How can a nanobody cover exposed aromatic and methionine side chains while also accommodating the charged and polar groups around them? That is the problem at this largely helical site on a variant of nucleolar protein NOP52 from Hypocreales.

Target sequence: MAATALPFIRNLASSNSKLRTQSISTLESYLSTRQTLPRDEAQKLWTGLFYALWMSDRARAQQHLADRIASLAPPDAGLESWYASFWEVISRQWSSIDALRLDKFLLLVRRLLAAQVRWAVRSGEFGLVAGVLKC

Starting nanobody: DVQLQESGGGLVQAGGSLRLSCAASGSVSDFMMMGWWRQAPGKEREFVARISNDGITGLADSVKGRFTISIDSAENTLALQMNRLKPEDTAVYYCFAIDLGEYWGQGTQVTVSS

Predicted complex (target, then binder):
Amino acid sequence: MAATALPFIRNLASSNSKLRTQSISTLESYLSTRQTLPRDEAQKLWTGLFYALWMSDRARAQQHLADRIASLAPPDAGLESWYASFWEVISRQWSSIDALRLDKFLLLVRRLLAAQVRWAVRSGEFGLVAGVLKC
Amino acid sequence: DVQLQESGGGLVQAGGSLRLSCAASGSVSDFMMMGWWRQAPGKEREFVARISNDGITGLADSVKGRFTISIDSAENTLALQMNRLKPEDTAVYYCFAIDLGEYWGQGTQVTVSS
Repeated sequence: MAATALPFIRNLASSNSKLRTQSISTLESYLSTRQTLPRDEAQKLWTGLFYALWMSDRARAQQHLADRIASLAPPDAGLESWYASFWEVISRQWSSIDALRLDKFLLLVRRLLAAQVRWAVRSGEFGLVAGVLKC
Repeated sequence: DVQLQESGGGLVQAGGSLRLSCAASGSVSDFMMMGWWRQAPGKEREFVARISNDGITGLADSVKGRFTISIDSAENTLALQMNRLKPEDTAVYYCFAIDLGEYWGQGTQVTVSS
């Protein structure tokens, strides 16, 4: 299905934190059943998630959002596309992250890298990406 | 298809001001985000400013306090007010809009002379 028909994705960039949180919960359920995840769709999802985290500014005392986003994953058959799309989106957007937001994005990066490494170990290397070289 | 067209670029002396506009073929209120990136010769494209459809803005640290981003719903345009311009602001400025896909304008040249 074309990803543009999923209204919850637009709410990921809402200024209303409750709508963002509800959209992430919907996305979690959506991903749990996606045995195939087209690269274009995964990039749109990660773009929405990038803005969800960006909209949650430092004024919020808790930073559970980065951890929650990092826990999102499709079944293993979709993980190559999922992780590749993460790195494409985060690298494209990296220069737009101001100093006050940097820590939560660094947390997200560390968690996604750890998840990708765990996947590569259990699947025998075909999922491991060399993106860690450029820190 | 969405088309974006920038205008308002030109040559200006340091300390001066310019206002860039971006006209969209679709409604500007329908995008998740709109904004501006810029590219100086020999450099990678860099973020300048963005605004959500709810009016939340973000600016690059290098332009905070000098640039203001806004949406004019009546004119269906995105605007970038650039004040106290410096030679380092010289670049091609690109309008962008995001509705799950990314849309980019062709760019408008801003040249700030000393």

All structures and outcomes here are a model's predictions, untested by experiment. Numbering runs sequentially along each chain, without an antibody scheme, and residues belong to the binder unless marked as the target's. Each mutant is compared with the template, the best design so far.

## Mutant 1

What does R50F do in CDR2?

Result: It is disfavored by the calculation. Arginine lies against target Y51 and W54 and hydrogen-bonds to target Q93 and S96. Phenylalanine meets target W54 and M55 in a shifted pose but cannot make those bonds, which probably explains the loss.

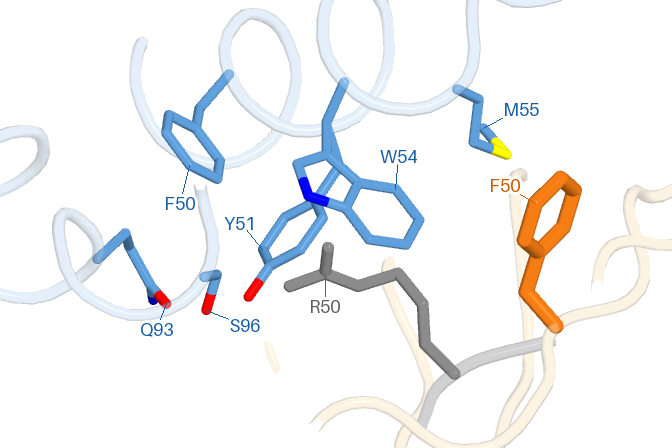
R50F near target Y51, W54, Q93 and S96, with the old side chain gray, the new orange and target residues blue. Here and below, any dashes link polar atoms that lie close in one sampled model; the text goes by what most predictions agree on, which may be fewer bonds.

## Mutant 2

How do M33L, I56Y, G58R and L100R fare together?

Result: The mutant is far inferior by the score. Previously, M33 covers target Y51, W54 and M55, and L100 touches target T4 and I9. No reliable pose remains, and no single substitution can be blamed.

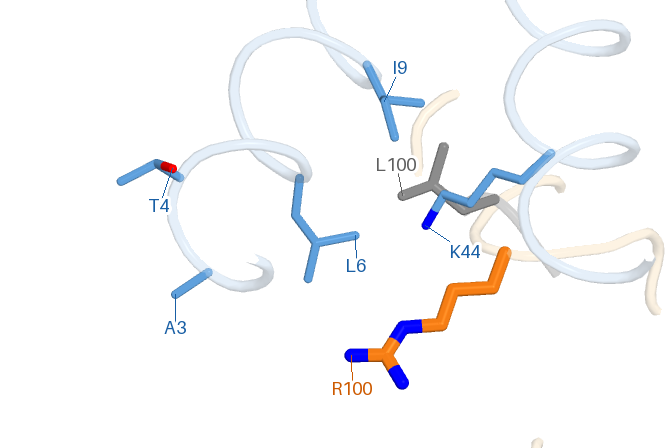
L100R near target T4, I9 and K44.

## Mutant 3

What follows from M32L, M33D, L100E and E102S?

Result: Binding is much less likely, by the model, which cannot place the nanobody confidently. Charging two hydrophobic contact positions may contribute, as may removing E102's salt bridge to target R92.

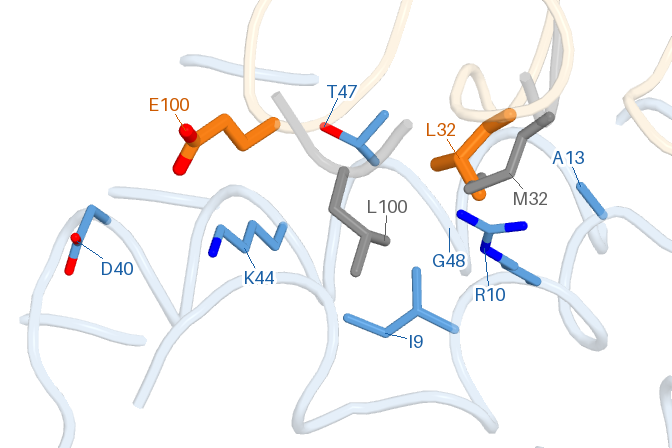
M32L and L100E near target I9, R10 and K44.

## Mutant 4

What about S52D with G101Q?

Result: The pair is favored by the calculation and becomes the template. Q101 rests against target K44, which glycine only grazes, while D52 makes little contact. The pose also shifts, bringing framework W37 and F47 onto target W54, so credit cannot be divided.

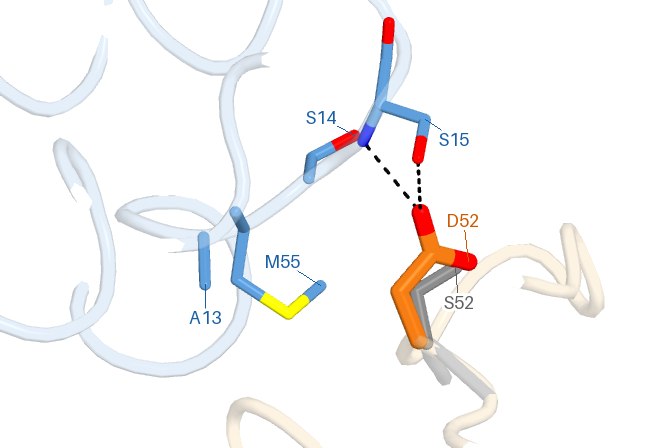
S52D near target A13 and M55, with the old binder overlaid on the new pose.

## Mutant 5

How does the template respond to M32F, I56E, L100G and Q101G?

Result: The set is computed to be very unfavorable, with no dependable pose. The glycines remove side chains contacting target K44, and phenylalanine may crowd M32's place beside target I9, R10 and G48.

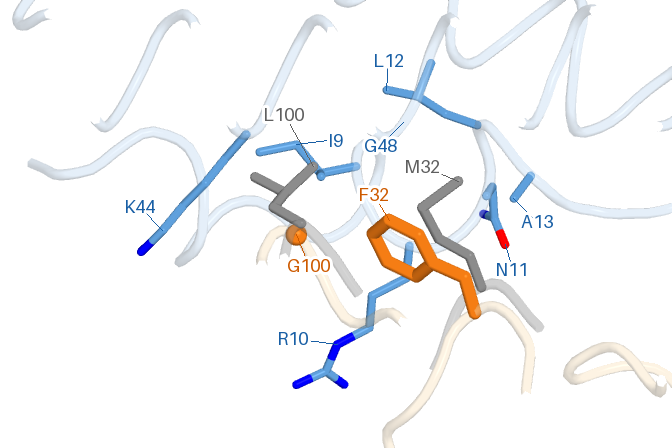
M32F and L100G near target I9, R10, K44 and G48.

## Mutant 6

What happens with F31L, M32L, M33D and L100E?

Result: The calculation strongly disfavors them and finds no convincing arrangement. Carboxylates plausibly suit neither M33's place on target Y51 and M55 nor L100's on target I9, K44 and L45, though neither substitution is isolated.

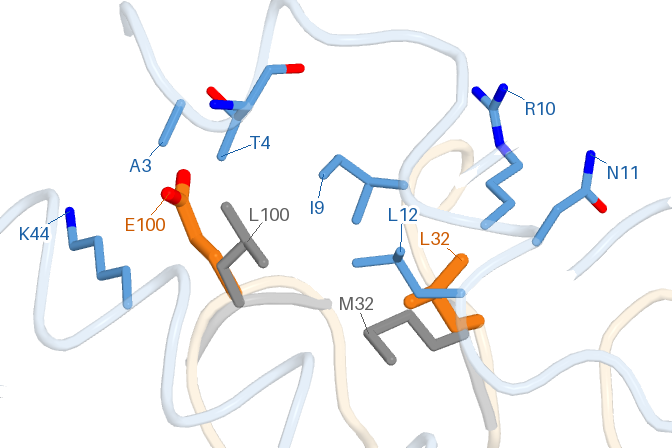
M32L and L100E near target I9, R10 and K44, with the mutant overlaid on the earlier pose.

## Mutant 7

What is the effect of D54Y in CDR2?

Result: By the score, it is far inferior. A hydrogen bond to target S14 gives way to one with target N11, plus contact with target L19. Meanwhile M32 loses target I9 and G48, which may outweigh the gains.

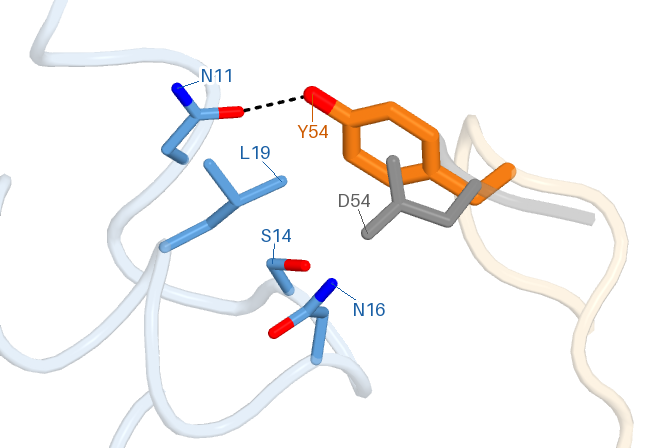
D54Y near target N11, S14 and L19.

## Mutant 8

How does I56R compare?

Result: It is more likely to bind, by the model, and is carried forward. Isoleucine only brushes target S15, while arginine approaches the like-charged target R58. M33 regains target W54, but the local contacts do not explain the improvement.

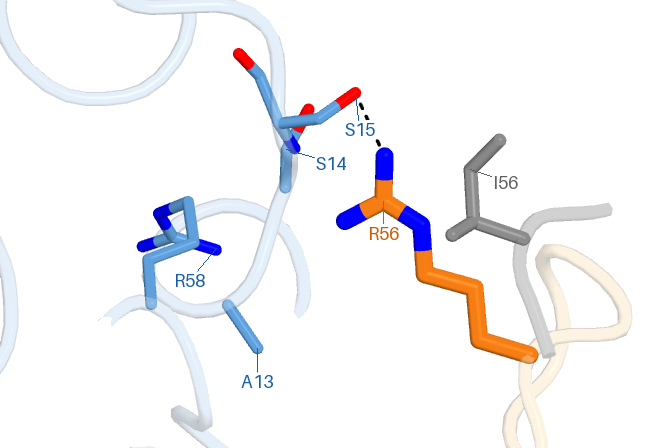
I56R near target S15 and R58.

## Mutant 9

What does M32V do in CDR1?

Result: It is computed to be highly unfavorable. Methionine here spans target L6, I9, R10, G48, Y51, A52 and M55, and with valine the pose becomes uncertain. A short, branched side chain probably cannot bridge these helices.

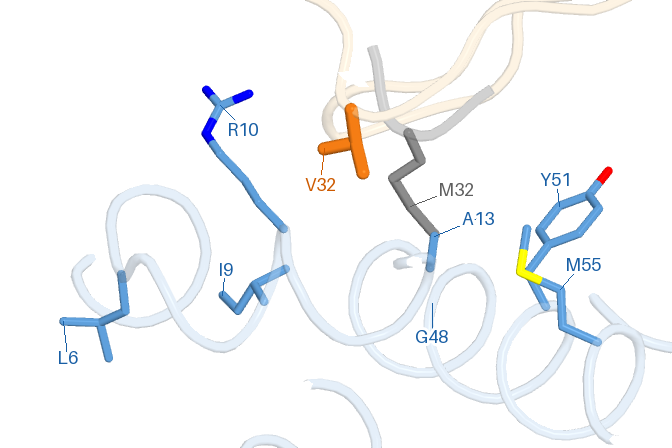
M32V among target L6, I9, R10, G48, Y51 and M55.

## Mutant 10

What comes of E102D in CDR3?

Result: The calculation favors it, and it joins the template. Glutamate hydrogen-bonds to target Y51 and Q93, whereas aspartate retains only the latter bond. The shorter acid may fit more easily, but the contacts offer no clear reason.

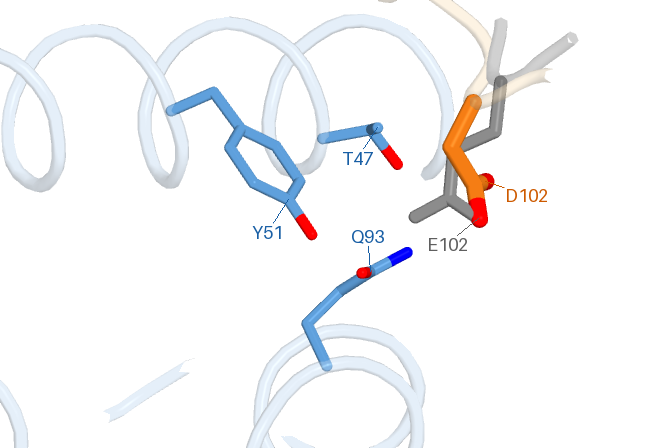
E102D near target Y51 and Q93.

## Mutant 11

How does M33V fare?

Result: This mutant is much less likely to bind, by the model. Methionine covers target Y51, W54 and M55, but valine reaches only the last. F96 also loses target Y51, suggesting poorer coverage of the aromatic patch in this template.

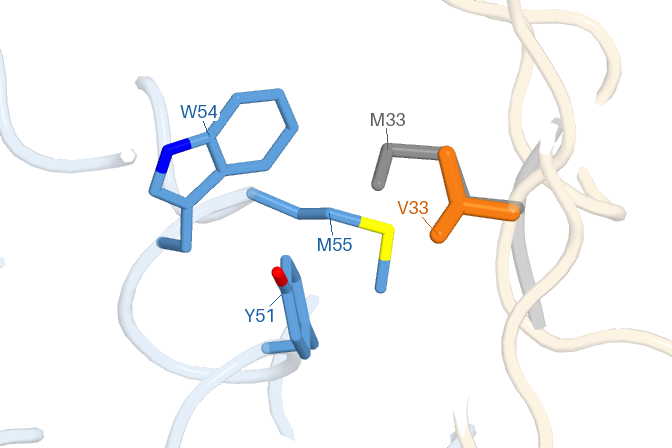
M33V beside target Y51, W54 and M55.

## Mutant 12

And I98A in CDR3?

Result: It is strongly disfavored by the calculation. Both side chains touch target Y51, though alanine presumably buries less of the ring in these surroundings. N53 also loses contact with target R10.

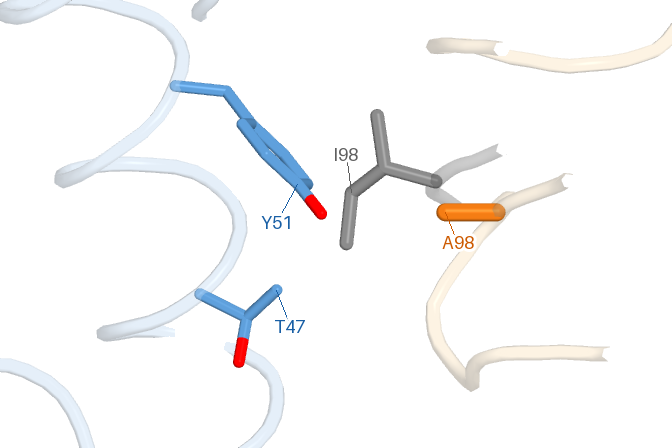
I98A beside target T47 and Y51.

## Mutant 13

What if M33V accompanies the reversion D52S?

Result: The pair is far inferior by the score. S52 settles against target M55, which aspartate only skims, but V33 holds just target Y51, and F96 leaves that ring. Serine apparently cannot compensate here.

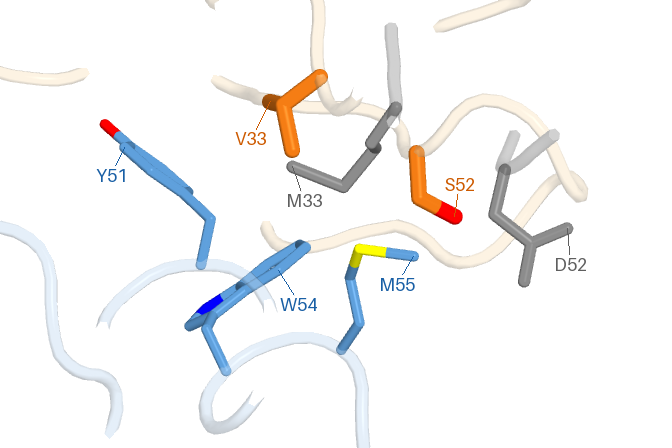
M33V and D52S near target Y51, W54 and M55.

## Mutant 14

What do N53P, D54N, F96W and I98K do together?

Result: They are computed to be very unfavorable, leaving no trustworthy pose. In the template, N53 contacts target R10, while F96 and I98 contact target Y51. A buried lysine, a bulkier ring or a proline-constrained loop could each be responsible.

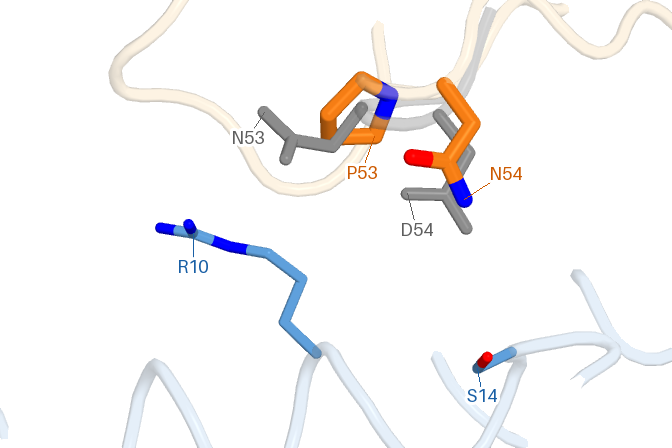
D54N and N53P near target R10 and S14, with the mutant overlaid on the earlier pose.

## Mutant 15

How do M33V and I98A combine?

Result: The calculation disfavors the pair, though less severely than either alone. V33 keeps only target M55, A98 stays on target Y51, and R56 loses a salt bridge the template makes with target D57. The penalties do not add, suggesting coupled positions.

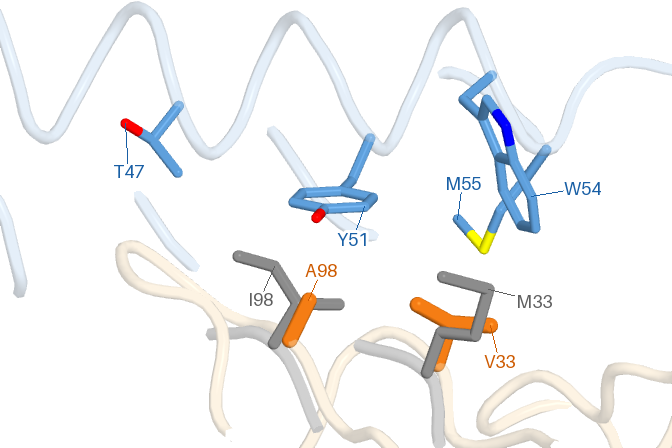
M33V and I98A near target Y51, W54 and M55.

## Mutant 16

What about M33V, D52S, F96L and I98A together?

Result: This mutant is superior by the score and becomes the template. V33 touches both target Y51 and M55, and S52 also meets the latter. L96 eases away from target Y51, while A98 stays and R50 returns there. F96L alone is new, but it is never tested singly, so joint repacking is the cautious inference.

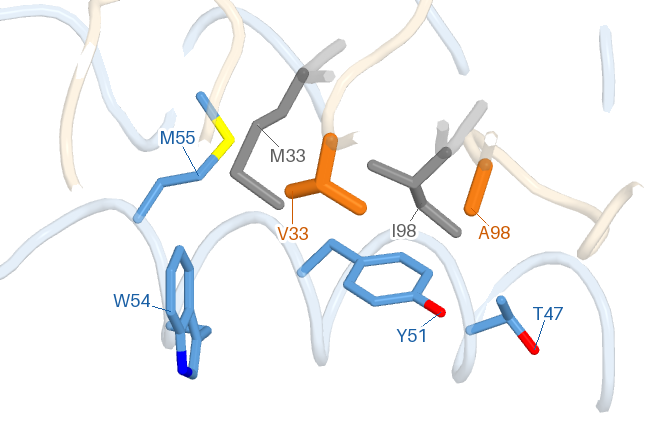
M33V and I98A near target T47, Y51, W54 and M55.

## Mutant 17

What follows from M32F, V33E, R56E and A98I?

Result: Binding becomes far less likely, by the model, and the pose is unresolved. E33 puts charge where valine meets target Y51 and M55, and E56 could repel target D57, arginine's salt-bridge partner. F32 may also fit poorly.

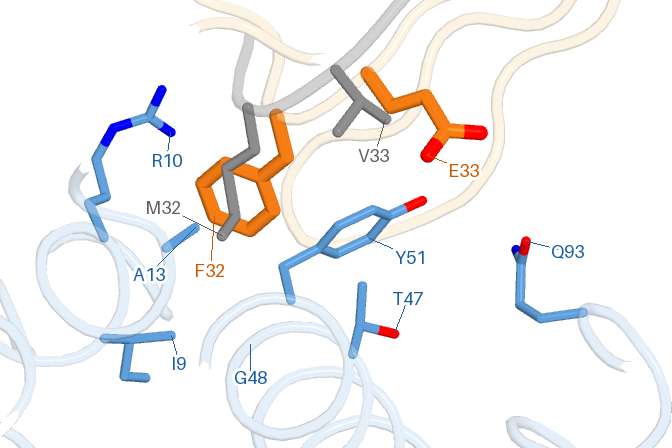
M32F and V33E near target I9, R10, G48 and Y51.

## Mutant 18

How do L96V and D102K fare?

Result: They are strongly disfavored by the calculation. V96 loses leucine's faint contact with target Y51. K102 keeps aspartate's hydrogen bond to that tyrosine and adds one to target Q93, while R50 leaves the ring. These mixed changes do not explain so large a loss.

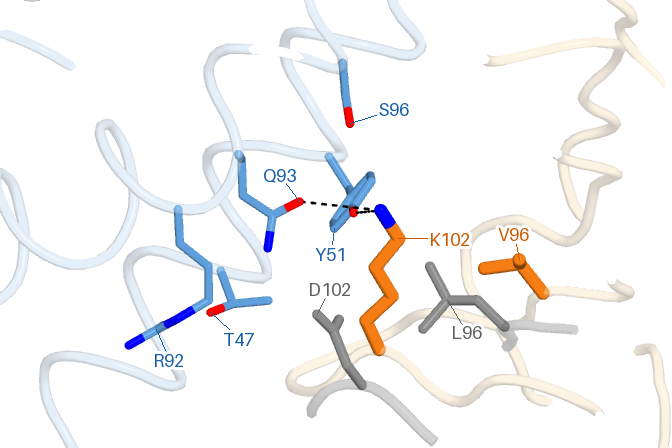
D102K and L96V near target Y51, R92 and Q93.

## What the predictions favor

The best design is mutant 16, far superior to the start by the score and with a confidently predicted interface. It carries M33V, I56R, F96L, I98A, G101Q and E102D, with position 52 back to serine.

Final sequence: DVQLQESGGGLVQAGGSLRLSCAASGSVSDFMVMGWWRQAPGKEREFVARISNDGRTGLADSVKGRFTISIDSAENTLALQMNRLKPEDTAVYYCLAADLQDYWGQGTQVTVSS

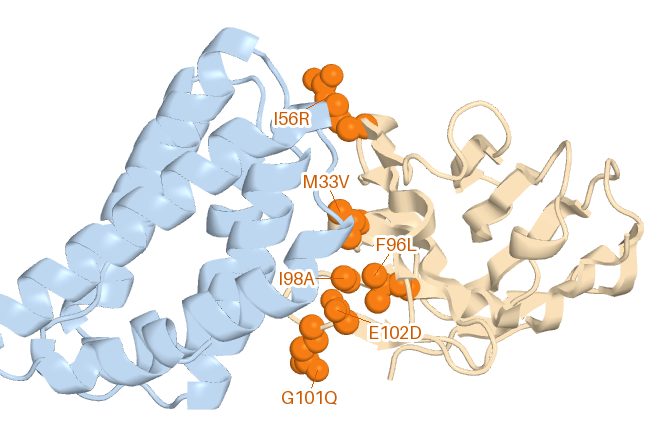
The final complex, with the target pale blue, the binder pale orange and side chains differing from the start as orange spheres.

The predictions favor a nonpolar center: a long, flexible M32 between the target's helices, V33 and A98 on target Y51, and L100 against target A2, L6 and K44. The small residues at 33 and 98 are favored only together with S52 and L96.

Around that center, they favor polar partners: R50 hydrogen-bonding to target Q93 and S96, R56 pairing with target D57, Q101 against target K44, and a short acid at 102 near target Y51.

They argue against shortening M32, placing aromatics at 50 or 54, and shrinking 33 or 98 alone. Charges at 33, 98 or 100 and charge reversals at 56 or 102 also look best avoided, although that evidence comes only from combined substitutions.